Researcher: The target is a UrcA family protein from Rhizobiales bacterium UBA3134.

Target sequence: MLVMCLPSVALADREKADMCAVSLQADAKRIYEEVVPSVAASTNIKRIARRQAKLLARAGKIDSANAVASTLQARTCLRLARPGR

Starting nanobody, numbered sequentially: QVQLQESGGGLVQAGGSLRLSCAASGITISNSVLAWYRQTPGKQRERIAIITNTGFISYVDSVKGRFTISRDDAKNTMYLQMNSLIPEDTAVYYCNLDSVADDTDEDFWGRGTQVTVSS

Modeller: All structures and binding effects here are model predictions, with no measurements behind them.

Researcher: The first step is T52W+V100I. Binder T52, in CDR2, rests against target T76, while V100, in CDR3, grazes target L72, R75 and T76. What happens?

Modeller: The pair is predicted to impair binding, and no reliable pose emerges. Tryptophan may be too bulky beside the target helix, but this step cannot separate the mutations. The starting design remains the template, the best so far.

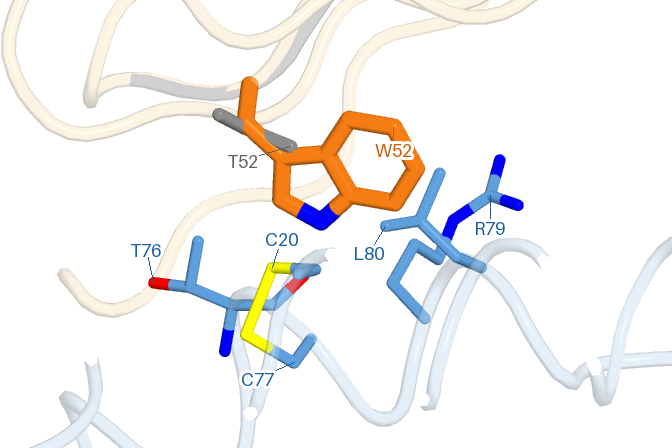
T52W overlaid on the template's pose near target T76 and L80, with the old side chain gray, the new one orange and target residues blue. These views use one predicted model apiece and draw its polar contacts as dashes; the discussion ignores those that don't recur across predictions.

Researcher: What about S58G+D98G? Binder S58, in CDR2, brushes target K16 and L80; D98, in CDR3, forms salt bridges with target K46 and R79.

Modeller: Predicted affinity is lower and the placement uncertain, so neither is kept. Losing the carboxylate could be costly, as could glycine's flexibility.

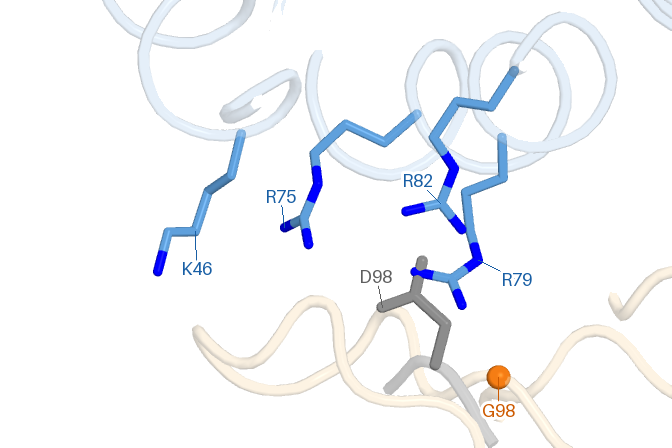
D98G with target K46, R75, R79 and R82.

Researcher: Y59R+D98S also replaces that aspartate, along with a CDR2 tyrosine whose backbone hydrogen-bonds to target K16.

Modeller: This is predicted to be deleterious, with no dependable pose. Serine cannot form salt bridges, and arginine adds positive charge near a lysine; either could be responsible.

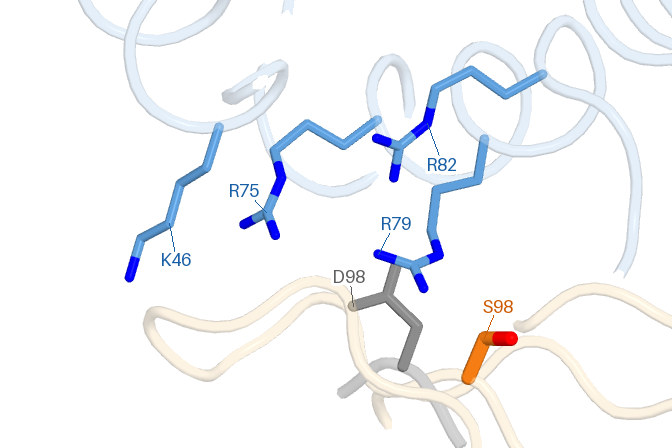
D98S with target K46, R75, R79 and R82.

Researcher: And I50R+E106D? Binder I50, in CDR2, leans on target L80, while E106, in CDR3, hardly reaches target K46.

Modeller: The predicted effect is negative, and the binding mode is unresolved. Arginine plausibly suits neither the hydrophobic L80 nor neighboring target R79, though it is not tested alone. The template stands.

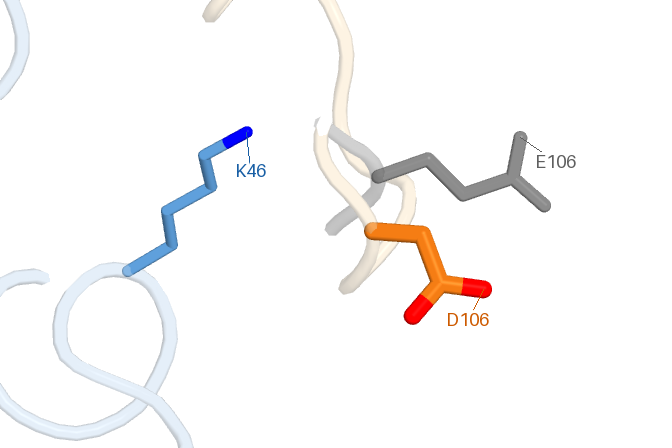
E106D overlaid on the template's pose near target K46.

Researcher: S99I+D103E changes CDR3. The backbone of S99 hydrogen-bonds to target R75; D103 lies against target R50 and forms salt bridges with it and R75.

Modeller: Together they are computed to be strongly favorable, and this becomes the template. E103 retains those contacts and adds a backbone hydrogen bond to target N44. The backbones of binder I99 and D102 now bond to target K46, and that of V100 to R75, though binder D105 loses its salt bridge to R50. The loop seems to settle differently, and neither mutation can take sole credit.

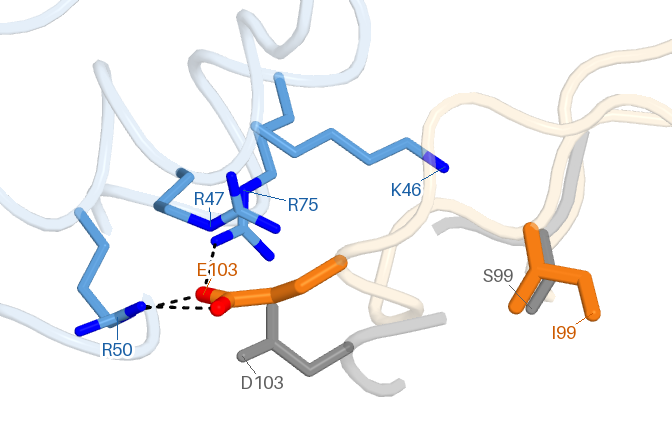
S99I+D103E with target K46, R47, R50 and R75, the old binder overlaid on the new pose.

Researcher: Next is T54Q+D98E. Binder T54, in CDR2, skims target T76. D98 now pairs with target K46, R79 and R82.

Modeller: Predicted affinity is much lower, without a trustworthy pose. Glutamate preserves the charge, so side-chain length may matter at 98, unless Q54 is the cause. Both are dropped.

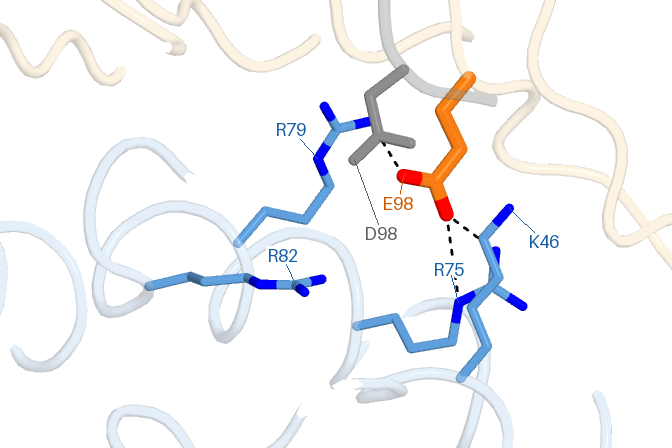
D98E with target K46, R75, R79 and R82.

Researcher: What does E103R do to the glutamate that pairs with target R50 and R75?

Modeller: It is predicted to impair binding severely, leaving no credible pose. Replacing attraction to those arginines with repulsion is the likely reason. E103 stays.

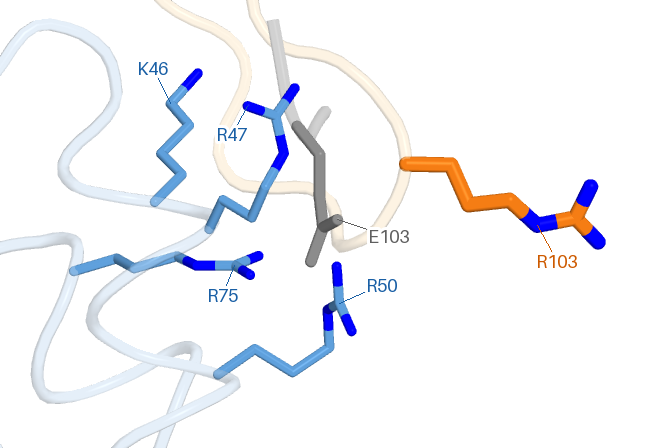
E103R overlaid on the template's pose near target R50 and R75.

Researcher: Now V100I alone. The valine contacts target L72, and its backbone bonds to target R75.

Modeller: This is predicted to be beneficial and joins the template. Isoleucine keeps both interactions and also lies against R75, so its extra carbon probably improves the fit. Binder D102 trades its backbone bond to target K46 for a salt bridge. In hindsight, T52W looks the likelier problem in the first step, although the template has since changed.

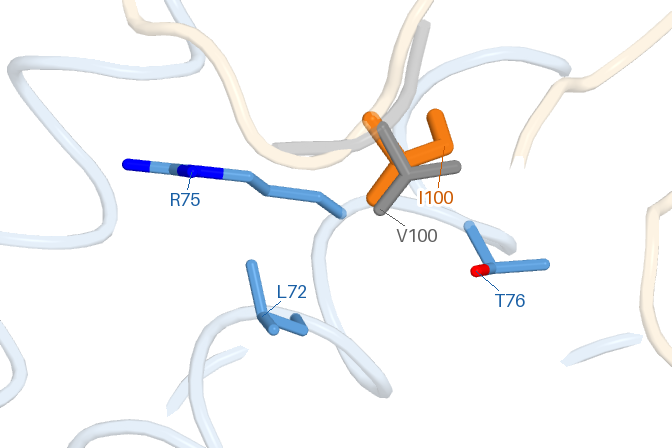
V100I with target L72, R75 and T76.

Researcher: How about I50E, where the isoleucine sits against target R79 and L80?

Modeller: It is computed to be unfavorable, so I50 stays. Glutamate gains a salt bridge to R79 and still touches L80, but binder D102 and T104 lose their respective salt bridge and backbone bond to target K46. The new ion pair may not repay the cost of partly burying a charge.

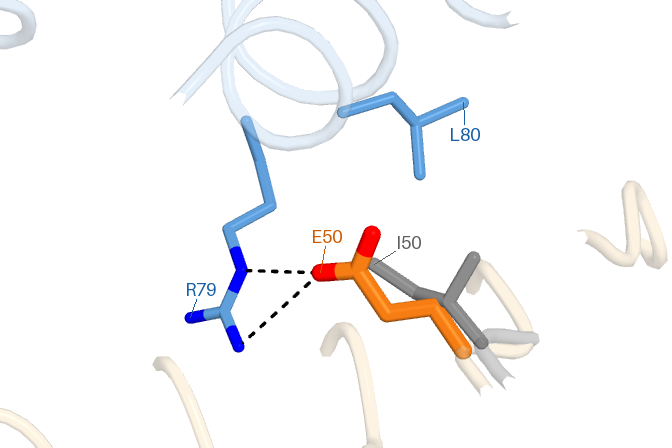
I50E with target R79 and L80.

Researcher: V33I enlarges a CDR1 residue that contacts target T76 and R79.

Modeller: That is predicted to be neutral, leaving the template unchanged. Isoleucine meets the same residues, so the added bulk seems tolerated but unrewarded.

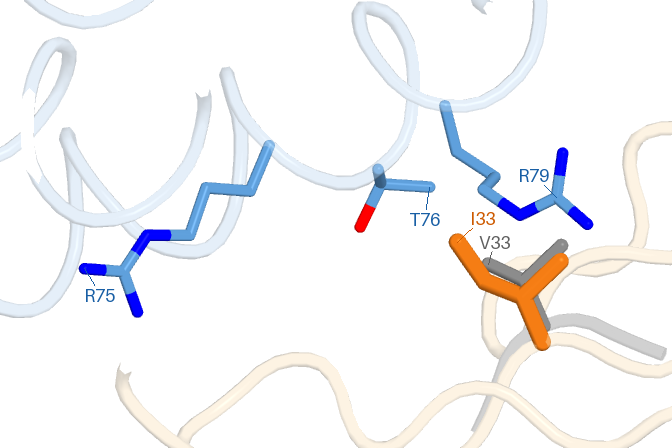
V33I with target R75, T76 and R79.

Researcher: And I100M? The isoleucine nestles against target L72 and R75, with a backbone bond to R75.

Modeller: Predicted affinity falls, and I100 is retained. Methionine additionally reaches target T76 and R79, but binder D102 loses its salt bridge, and binder S58 and D105 lose contact with target K16 and N44, respectively. A branched, less flexible side chain may seat the loop better.

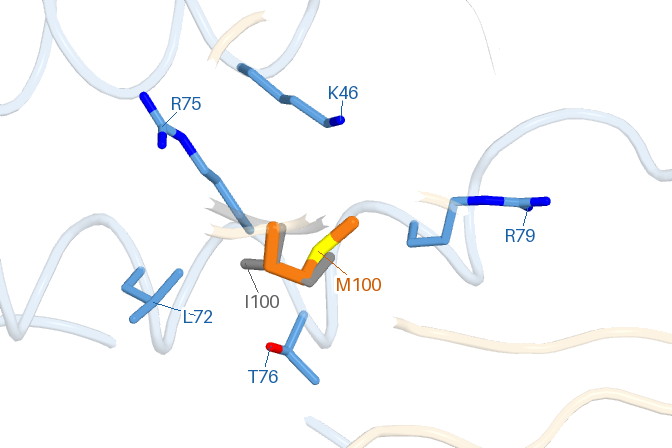
I100M with target L72, R75, T76 and R79.

Researcher: D102W replaces the CDR3 aspartate paired with target K46.

Modeller: The predicted effect is negligible, so it is not adopted. Tryptophan lies against target R50, V68 and T71, and new polar contacts form, but binder I99 and I100 lose their backbone bonds to the target. Gains and losses appear to cancel.

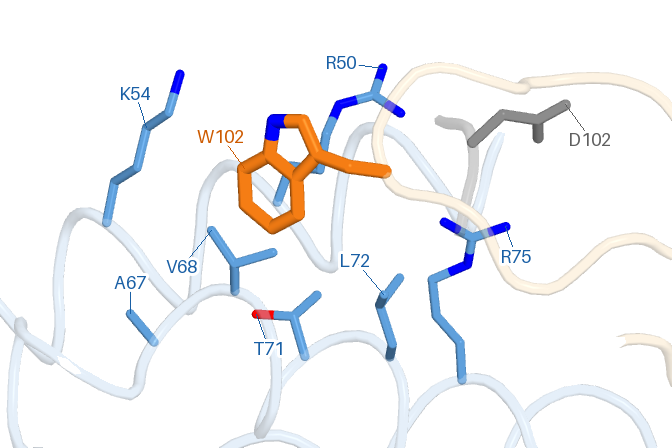
D102W with target R50, V68 and T71, the old binder overlaid on the new pose.

Researcher: What of V33D+D102I? That replaces the valine against target T76 and R79, plus the same aspartate.

Modeller: The combination is predicted to be highly deleterious, with no convincing pose, and is discarded. Since position 102 tolerates tryptophan, a poorly solvated charge at 33 is the likelier cause, though neither mutation is isolated.

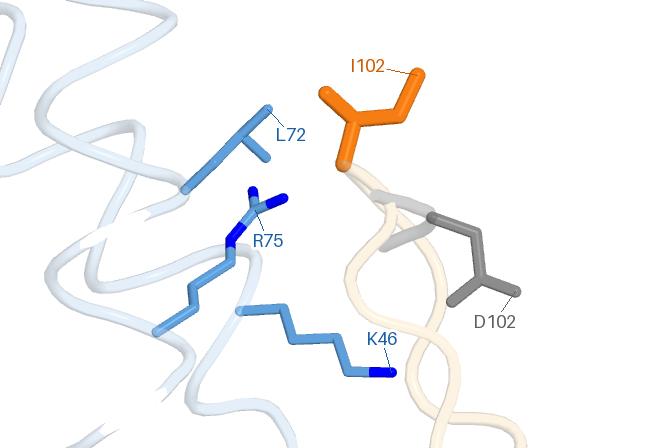
D102I overlaid on the template's pose near target K46, L72 and R75.

Researcher: S58A removes the hydroxyl from a binder serine now touching target K16.

Modeller: It is predicted to improve binding and enters the template. Alanine still touches K16, and the contacts offer no explanation for the gain.

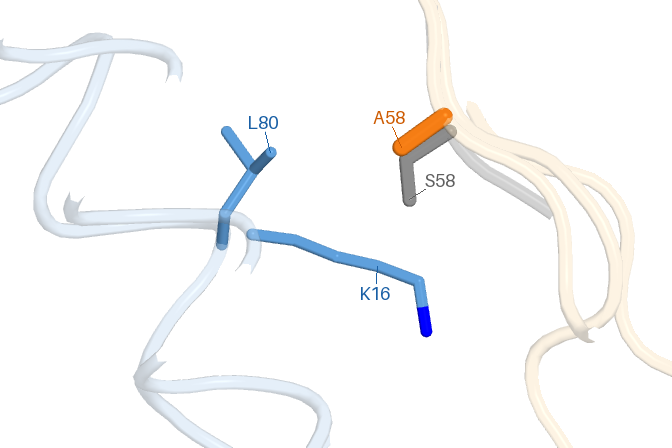
S58A with target K16 and L80.

Researcher: What about E106D alone? The glutamate now makes only glancing contact with target R85.

Modeller: Predicted affinity is essentially unchanged, so the template keeps E106. Aspartate is similarly peripheral, although binder D102 loses its salt bridge. This points toward I50R as the problem in their earlier pairing, albeit on a different template.

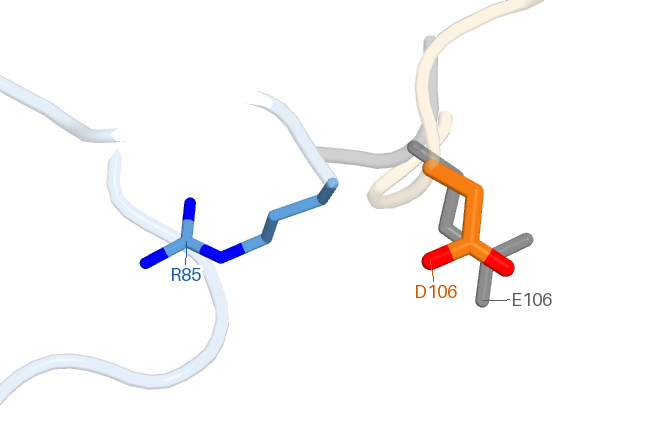
E106D with target R85.

Researcher: And I50L, swapping the isoleucine against target L80 for its isomer?

Modeller: The predicted effect is strongly negative, and no reliable pose is found. Together with the arginine and glutamate results, this suggests that the position needs isoleucine's particular shape as well as its hydrophobicity.

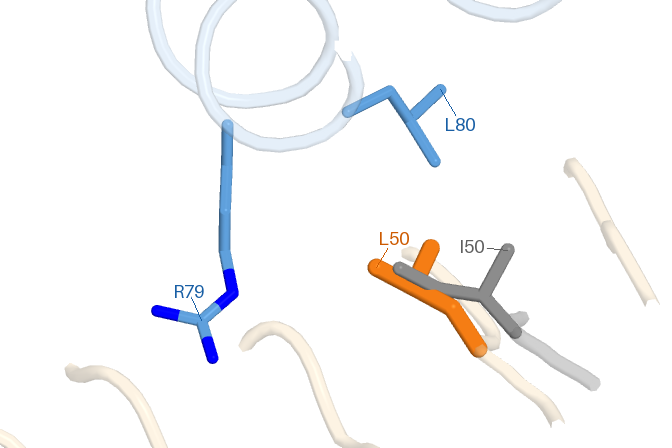
I50L with target R79 and L80.

Researcher: Which design comes out best overall?

Modeller: The template carrying S58A+S99I+V100I+D103E, with a confidently modelled interface and much higher predicted affinity than the start.

Final sequence: QVQLQESGGGLVQAGGSLRLSCAASGITISNSVLAWYRQTPGKQRERIAIITNTGFIAYVDSVKGRFTISRDDAKNTMYLQMNSLIPEDTAVYYCNLDIIADETDEDFWGRGTQVTVSS

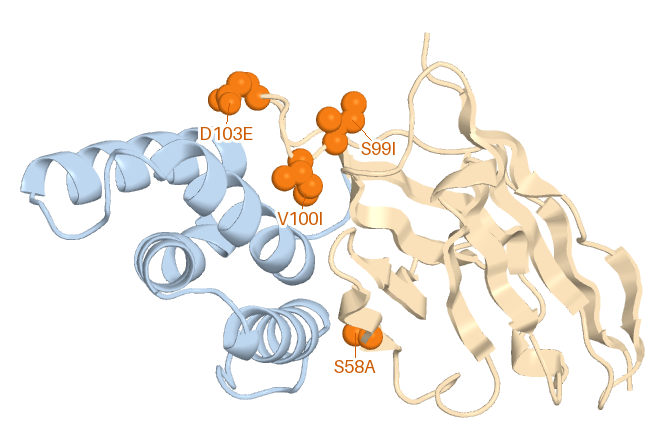
The final complex, with the target pale blue, the binder pale orange and side chains that differ from the start as orange spheres.

Researcher: What does this target want from a binder?

Modeller: The predictions favor an acidic CDR3 facing its basic surface. Binder D98 pairs with target K46, R79 and R82, and E103, introduced alongside I99, with R50 and R75. Binder D105 and D107 add salt bridges, while Y37 and N96 hydrogen-bond to target R79, though these positions are never varied.

Nonpolar contacts favor specific shapes: binder I50 against target L80, I100 against L72 and R75, valine or isoleucine at 33 against T76, and alanine at 58 beside K16. The unvaried binder F56 covers target M19, C20 and L80. Binder positions 102 and 106 look more tolerant.

The predictions argue against positive charge at binder position 103, charge or leucine at 50, and methionine at 100. Replacing D98, putting tryptophan at 52 or putting aspartate at 33 also looks risky, although that evidence comes only from paired mutations.